Reading the interface of a minibinder against a TerB family protein

The target, a TerB family tellurite resistance protein from Olleya: MSNSTNLQQQLYQNLGKLFYAIAMSDGVVENSEIEALKKAVHNLWNNSKDAVVMVDAFHWLNDDREYTSEQCFKSFTQFKKANQDLFSEEIKKKIKDTAIAIASSFAKTNKSELLLLAKLEIELNKD

The starting binder, 65 residues long: NSMTIEEIVERLEELYKNDEDFSAEEAKEAYELWAELYRQTGIEIFKRLAEEAYEEYIERLEAEQ

A model of the two together, with the target as the first chain:
């Protein structure tokens, strides 16, 4: 088992935290947001074994509900700061596209989700 | 008038801190901030939010006459 495999798994776990933070920003995770994440995993992340880790982390957080949207977003940004070399431009683009897909899945736009999209843009441009 | 994305987000967070409906002036400012986010990022959702804020601004102006 290589250290890069462990960091890769941690990357996808932390992406699950990020996408949960976006979906949970108004206090309710809608089925449309879950489906948007699953479609993105298929279309953008190729349904890889590692990308399934992302979906599993999201579901665990949604079932557990111990952590707030703000806590999950902060946890993601701390992981990104500590592991900047994992965040290639290709990975950043996939993250942004996935976040937009989740935020766009509502019938009515949630302003909290869109503010998190703006904050994500800031975070990913810091490097 | 060349705000950074961080400055725009900080101001939007301040505008949205309350649950209350926007005044006309607040709706106009929200419109301008979302429109600028769209201009700098190209993210279409921000354009939709700017349009919604503009409609709210017009509604508030008409109610204040």
């Amino acid at each position: 088992m290589s250290n890069s495999t462990n960091l890769q798994q941690q990357l996808y776990q932390n992406l699950g935290k990020l996408f949960y933070a976006i979906a949970m920003s108004d206090g309710v995770v809608e089925n449309s947001e879950i489906e948007a994440l699953k479609k993105a995993v298929h279309n953008l992340w190729n349904n890889s074994k590692d990308a399934v880790v992302m979906v599993d982390a999201f579901h665990w957080l949604n079932d557990d509900r111990e952590y707030t949207s703000e806590q999950c977003f902060k946890s993601f940004t701390q992981f990104k700061k500590a592991n900047q070399d994992l965040f290639s431009e290709e990975i950043k683009k996939k993250i942004k596209d996935t976040a937009i897909a989740i935020a766009s899945s509502f019938a009515k736009t949630n302003k909290s989700e869109l503010l998190l999209l703006a904050k994500l843009e800031i975070e990913l441009n810091k490097d | 008038n060349s705000m950074t994305i961080e400055e725009i987000v900080e101001r939007l967070e301040e505008l949205y801190k309350n649950d209350e409906d926007f005044s006309a002036e607040e709706a106009k400012e929200a419109y301008e901030l979302w429109a600028e986010l769209y201009r700098q990022t190209g993210i279409e959702i921000f354009k939709r939010l700017a349009e919604e804020a503009y409609e709210e601004y017009i509604e508030r102006l008409e109610a204040e006459q």

The site is a mostly helical stretch of the target from Ile100 to Ile122. The binder's first helix lies against target Lys111, Leu115, Lys119 and Ile122, its second touches Leu115, and its third, with the preceding loop, covers the surface around Leu114. All structures and binding effects here are predictions from computer-generated interfaces, not measurements. Each variant makes one substitution in the template, the best binder so far.

Q: If the binder carried glutamate 6 to leucine, would its predicted binding get stronger?

A: No, it would stay about the same. Leu6, in the first helix, rests on target Ile122 as Glu6 does. A hydrophobic partner suits isoleucine, but the carbons of glutamate apparently serve as well.

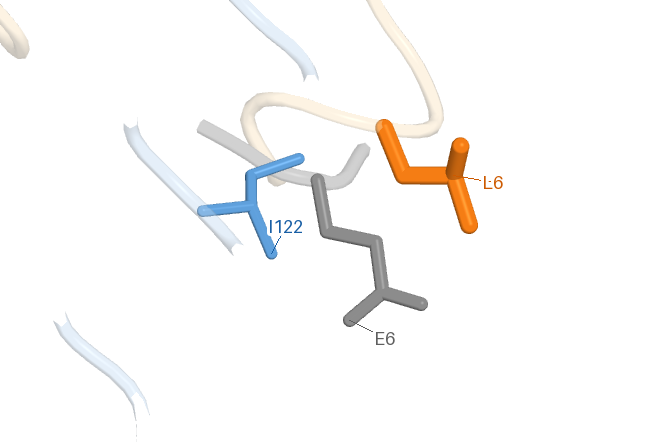
Binder glutamate 6 to leucine beside target Ile122, with the old side chain gray, the new one orange and target residues blue. Throughout, dashed lines are the polar contacts of just the one model drawn; the text goes by what most predictions agree on, which may be fewer bonds.

Q: Does isoleucine 5 to aspartate weaken predicted binding?

A: No, it looks unaffected. Ile5 packs against target Ile122, which the short, charged Asp5 only grazes, while binder Phe22 picks up target Lys111. This end of the first helix seems tolerant.

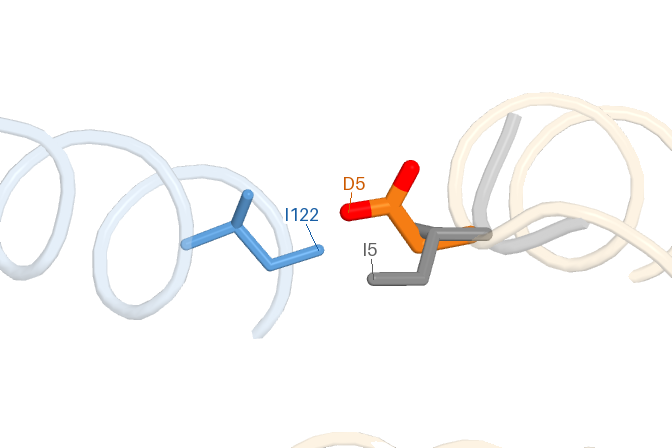
Binder isoleucine 5 to aspartate near target Ile122.

Q: How does arginine 48 to tyrosine affect the binder compared with the template?

A: It probably matches the template. Neither side chain keeps a steady hold on the target from this third-helix position. The binder shifts and its Phe22 meets target Lys111, to no clear advantage.

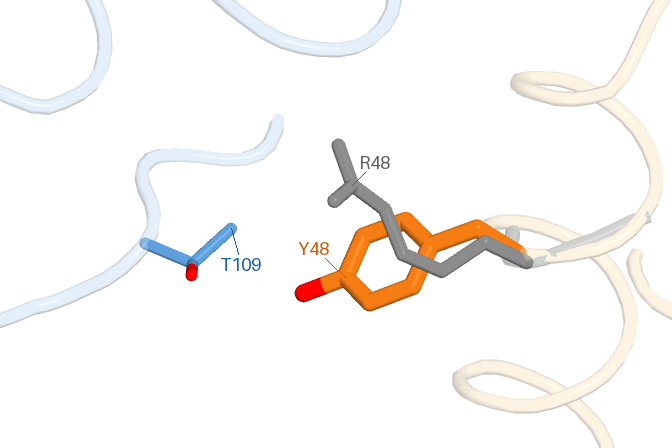
Binder arginine 48 to tyrosine near target Thr109.

Q: Is the aspartate 19 to glutamate version predicted to be a better binder than the template?

A: Yes, it is the better one. Asp19, in the loop after the first helix, makes no lasting target contact. Glu19 lies against target Lys111 and forms a salt bridge with it, so the extra methylene plausibly supplies the missing reach. Glu19 enters the template.

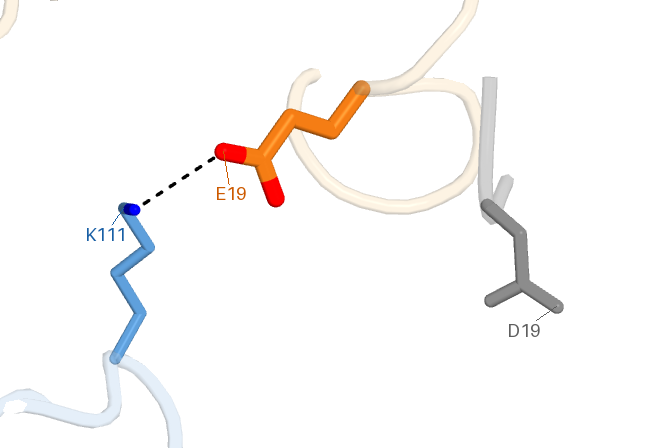
Binder glutamate replacing aspartate 19, beside target Lys111.

Q: How does glutamate 19 to tyrosine stack up against the template on predicted binding?

A: Roughly level. Tyr19 gives up the salt bridge but still leans on target Lys111, whose long side chain is a good partner for an aromatic ring. Reaching the lysine may matter more than charge. The template keeps Glu19.

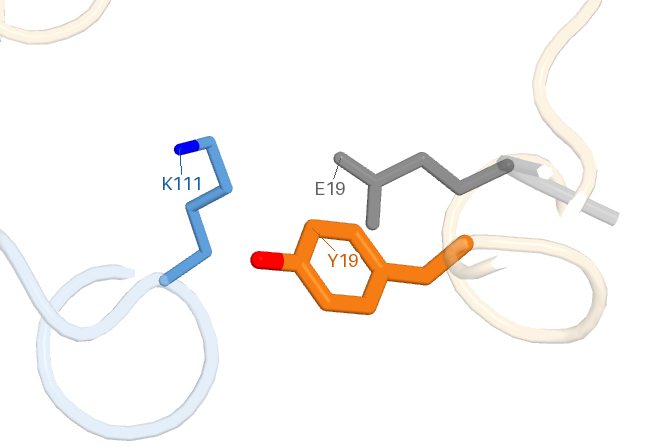
Binder glutamate 19 to tyrosine beside target Lys111.

Q: With isoleucine 43 to leucine, would modelled binding get stronger?

A: No, it would weaken instead. Ile43, in the loop before the third helix, packs against target Ile100, whereas Leu43 meets Glu121. The binder shifts, its Leu37, Ile45 and Phe46 parting from target Ala118, Ser104 and Leu114 respectively. The two residues are equally large, so isoleucine's shape probably helps seat this region.

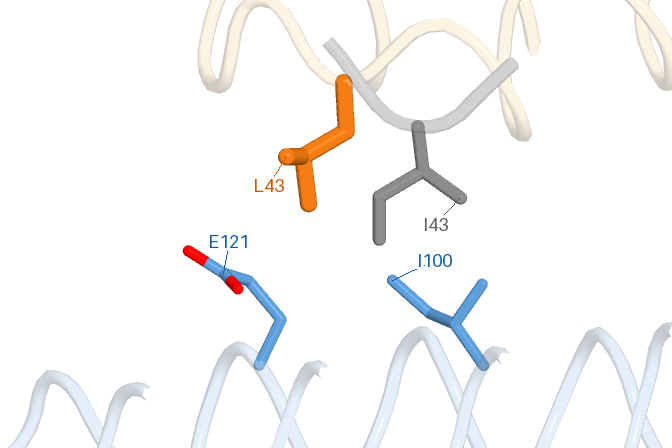
Binder isoleucine 43 to leucine, with target Ile100 and Glu121.

Q: Does glutamate 13 to aspartate weaken computed binding?

A: Yes, it does, although both first-helix residues form a salt bridge with target Lys119. Binder Leu37 loses target Ala118, while binder Ile45 gains target Ile100. Charge alone seems insufficient: aspartate is shorter and less comfortable in a helix, and may hold the bridge at some cost.

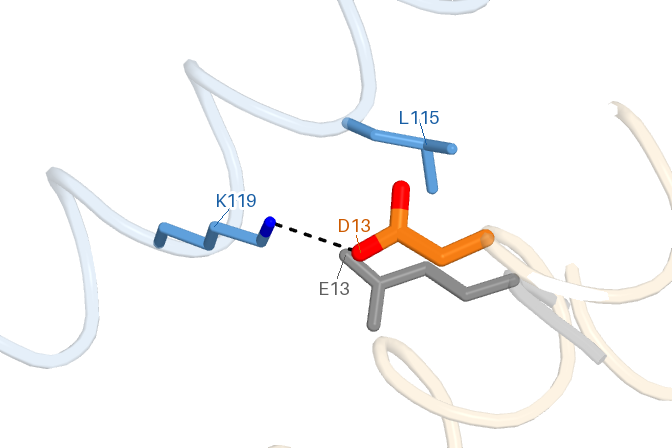
Binder glutamate 13 to aspartate, with target Leu115 and Lys119.

Q: What does glutamate 13 to tryptophan do, relative to the template?

A: The variant probably underperforms it. Trp13 settles on target Leu115, and the salt bridge to Lys119 disappears. The new hydrophobic contact apparently cannot repay that loss.

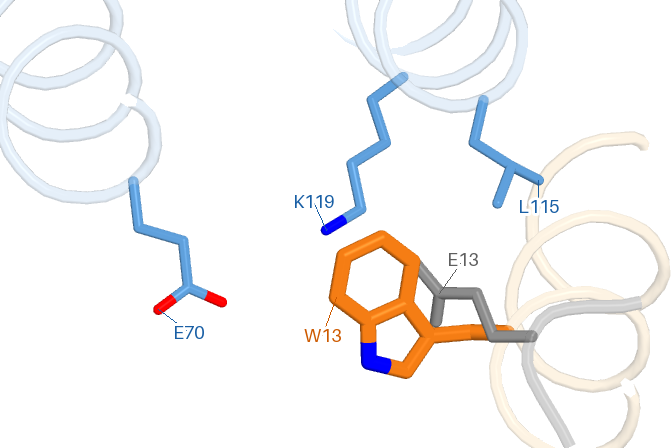
Binder glutamate 13 to tryptophan, with target Glu70, Leu115 and Lys119.

Q: Is the isoleucine 43 to aspartate version expected to bind better than the template?

A: No, it is a poorer binder. Asp43 abandons target Ile100 and puts its negative charge near target Glu121. Binder Glu13 gains target Leu115, but the contacts with Ala118, Ser104 and Leu114 that Leu43 disrupts go again. Repulsion likely adds to the loss of isoleucine's fit.

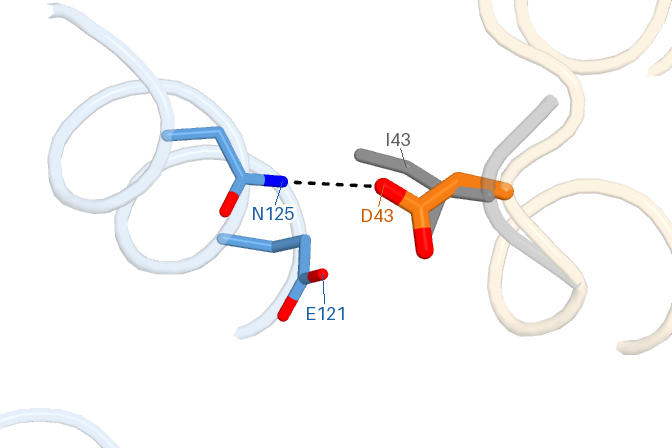
Binder isoleucine 43 to aspartate, with target Glu121 and Asn125.

Q: Where does phenylalanine 46 to tryptophan stand against the template on predicted binding?

A: Behind it. Both rings reach from the third helix to target Leu114, Leu117 and Ala118. With tryptophan, binder Glu52 gains a hydrogen bond to target Thr109, but binder Leu37 and Ile45 lose target Ala118 and Ser104. The larger ring may pry its neighbours away.

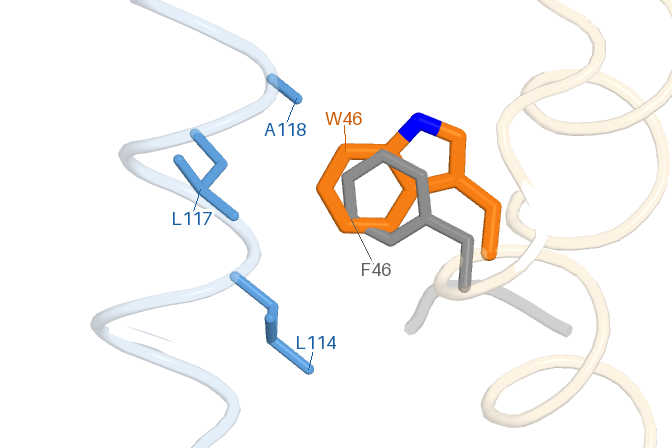
Binder phenylalanine 46 to tryptophan, with target Leu114, Leu117 and Ala118.

Q: If the binder carried leucine 12 to phenylalanine, would its predicted binding strengthen?

A: No, it would weaken. Phe12 sits on target Leu115 from the first helix, as Leu12 does, and binder Trp34 adds a contact with target Leu114. These contacts do not explain the decline, though a rigid ring may fit less comfortably.

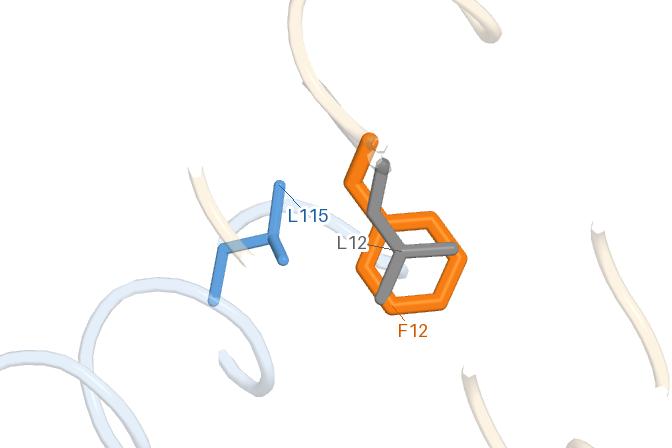
Binder leucine 12 to phenylalanine beside target Leu115.

Q: Does glutamate 13 to valine weaken modelled binding?

A: Yes, it does. Val13 cannot pair with target Lys119 and only brushes Leu115. Binder Glu19 also stops packing on target Lys111, while binder Thr41 meets target Glu121. Taken with aspartate and tryptophan, this suggests that position 13 needs both glutamate's length and its charge.

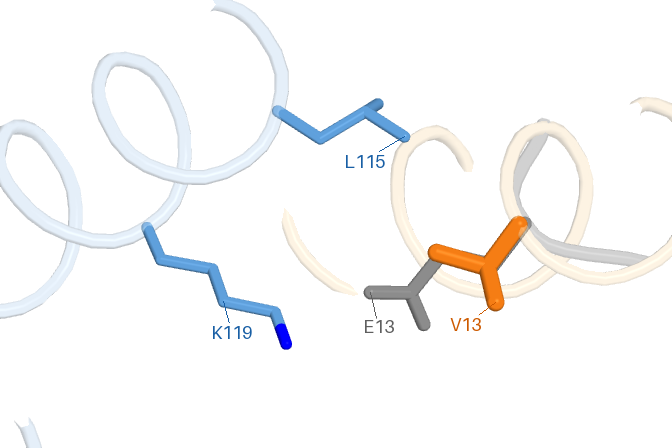
Binder glutamate 13 to valine, with target Leu115 and Lys119.

Q: How does aspartate 21 to asparagine affect the binder's standing against the template?

A: It probably matches the template. This loop position has no stable target contact, charged or neutral. Binder Glu19 loses its packing against target Lys111 without evident cost.

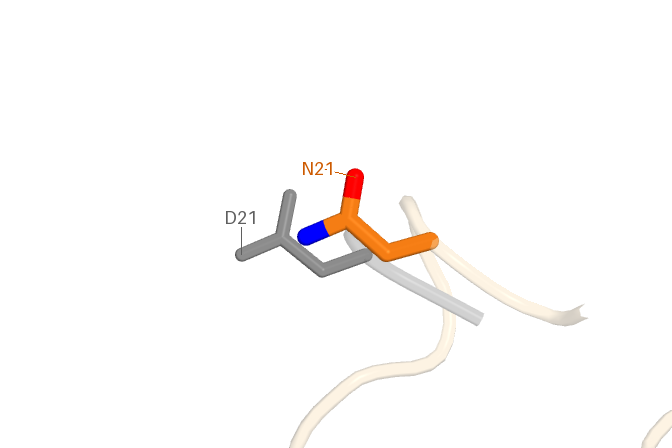
Binder aspartate 21 to asparagine, with no target residue near enough to draw.

Q: Does tyrosine 16 to tryptophan make a better predicted binder than the template?

A: No, a poorer one. Tyr16, in the first helix, lies against target Lys111, and Trp16 extends to Leu115 as well. Binder Val9 gains target Ala118, but Glu19 no longer packs on Lys111. That loss is harmless in the Asn21 variant, so the cause is unclear; crowding is one possibility.

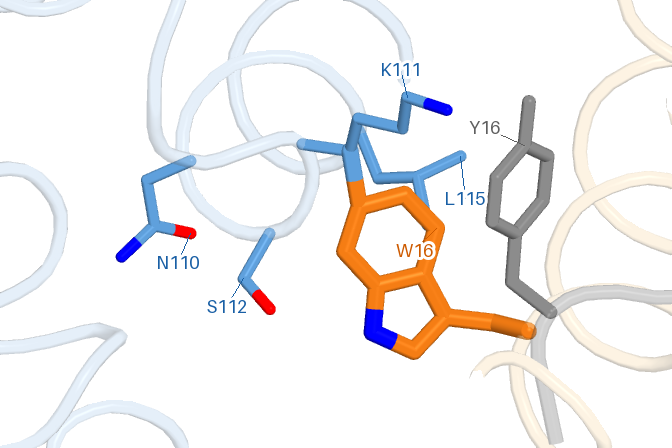
Binder tyrosine 16 to tryptophan, with target Asn110, Lys111, Ser112 and Leu115.

Q: How does isoleucine 45 to valine compare with the template on predicted binding?

A: It comes out ahead. Val45, in the third helix, keeps target Ser104 and Leu114 and lets go of Ala103. Binder Trp34 now reaches target Leu114, and binder Glu52 hydrogen-bonds to target Thr109. Removing one carbon may let the helix settle more snugly. Val45 joins Glu19 in the template.

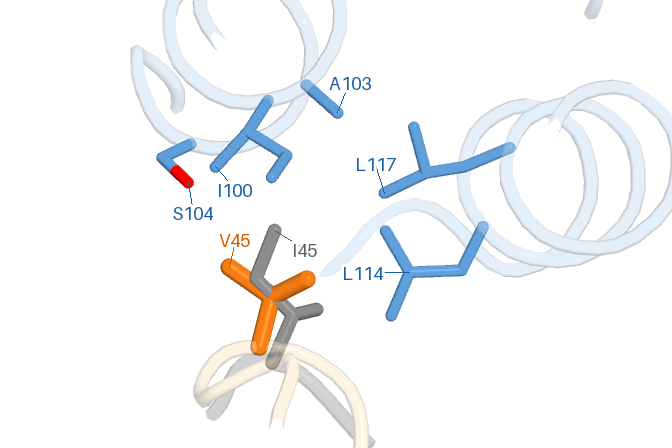
Binder isoleucine 45 to valine, with target Ile100, Ala103, Ser104, Leu114 and Leu117.

Q: With leucine 49 to threonine, would computed binding get stronger?

A: Yes, much stronger. Leu49 packs from the third helix on target Thr109, Lys111 and Leu114. Thr49 leaves Lys111, keeps the others and adds a hydrogen bond to Thr109. Binder Arg48 now hydrogen-bonds to the target backbone at Ser104, Phe106 and Ala107, although the salt bridge from binder Glu19 to Lys111 is lost. A small polar side chain probably suits the target's loop and lets the arginine approach it. Thr49 is carried forward.

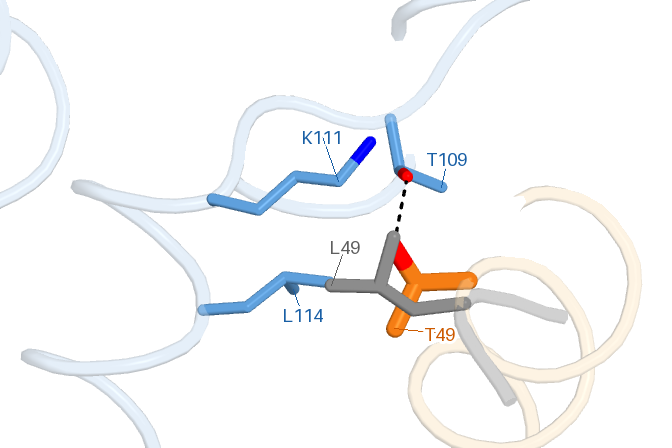
Binder leucine 49 to threonine, with target Thr109, Lys111 and Leu114.

Q: In this template, does isoleucine 43 to aspartate weaken predicted binding?

A: Yes, greatly. Asp43 finds a salt bridge with target Lys96, but again loses Ile100 and sits near the like-charged Glu121. Binder Val45 leaves target Ser104, and Arg48 loses its backbone hydrogen bonds to Ser104 and Phe106. Ile43 appears to position the third helix for these interactions.

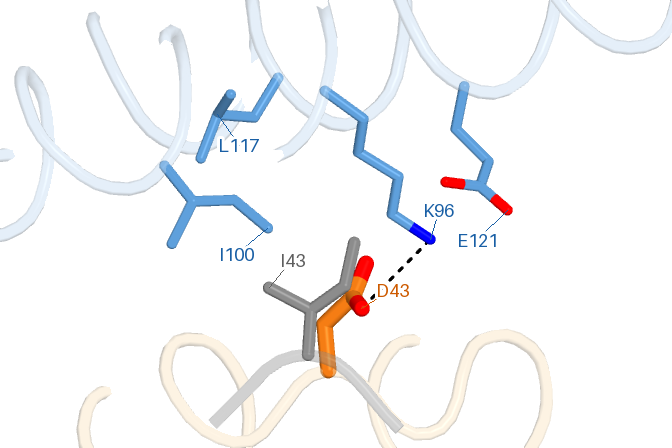
Binder isoleucine 43 to aspartate, with target Lys96, Ile100, Leu117 and Glu121.

The best design carries aspartate 19 to glutamate, isoleucine 45 to valine and leucine 49 to threonine. It is predicted to bind far better than the starting binder, with a confidently modelled interface.

Its sequence: NSMTIEEIVERLEELYKNEEDFSAEEAKEAYELWAELYRQTGIEVFKRTAEEAYEEYIERLEAEQ

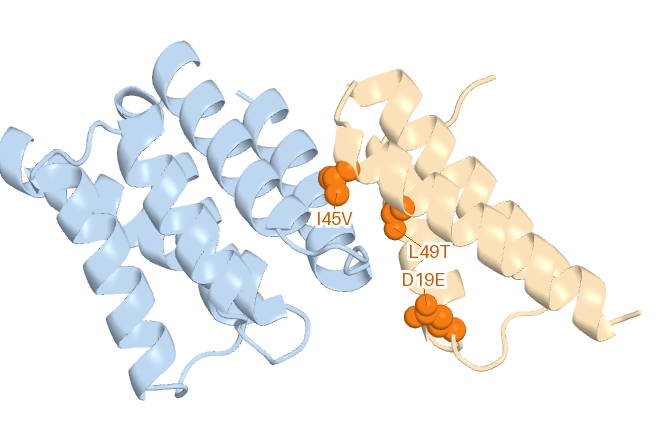
The whole final complex, with the target pale blue, the binder pale orange and the side chains that differ from the start as orange spheres.

For this target, the predictions favor closely fitted hydrophobic side chains on the helices: binder Ile43 on target Ile100, Phe46 on Leu114, Leu117 and Ala118, and Leu12 on Leu115, with Trp34 alongside. Toward the target's loop they favor smaller residues, Val45 and the hydrogen-bonding Thr49. In that setting binder Arg48 engages the target backbone, and binder Glu52 bonds to target Thr109 and Lys111.

Target Lys119 is best met by glutamate at binder position 13, and Lys111 by tyrosine at 16. A longer residue at 19 helps early on, though Glu19 has no steady contact in the final model. Binder positions 5, 6 and 21 tolerate the substitutions tried. The predictions argue against larger rings at 12, 16 and 46, against replacing Glu13, and against disturbing Ile43, especially with a negative charge near target Glu121.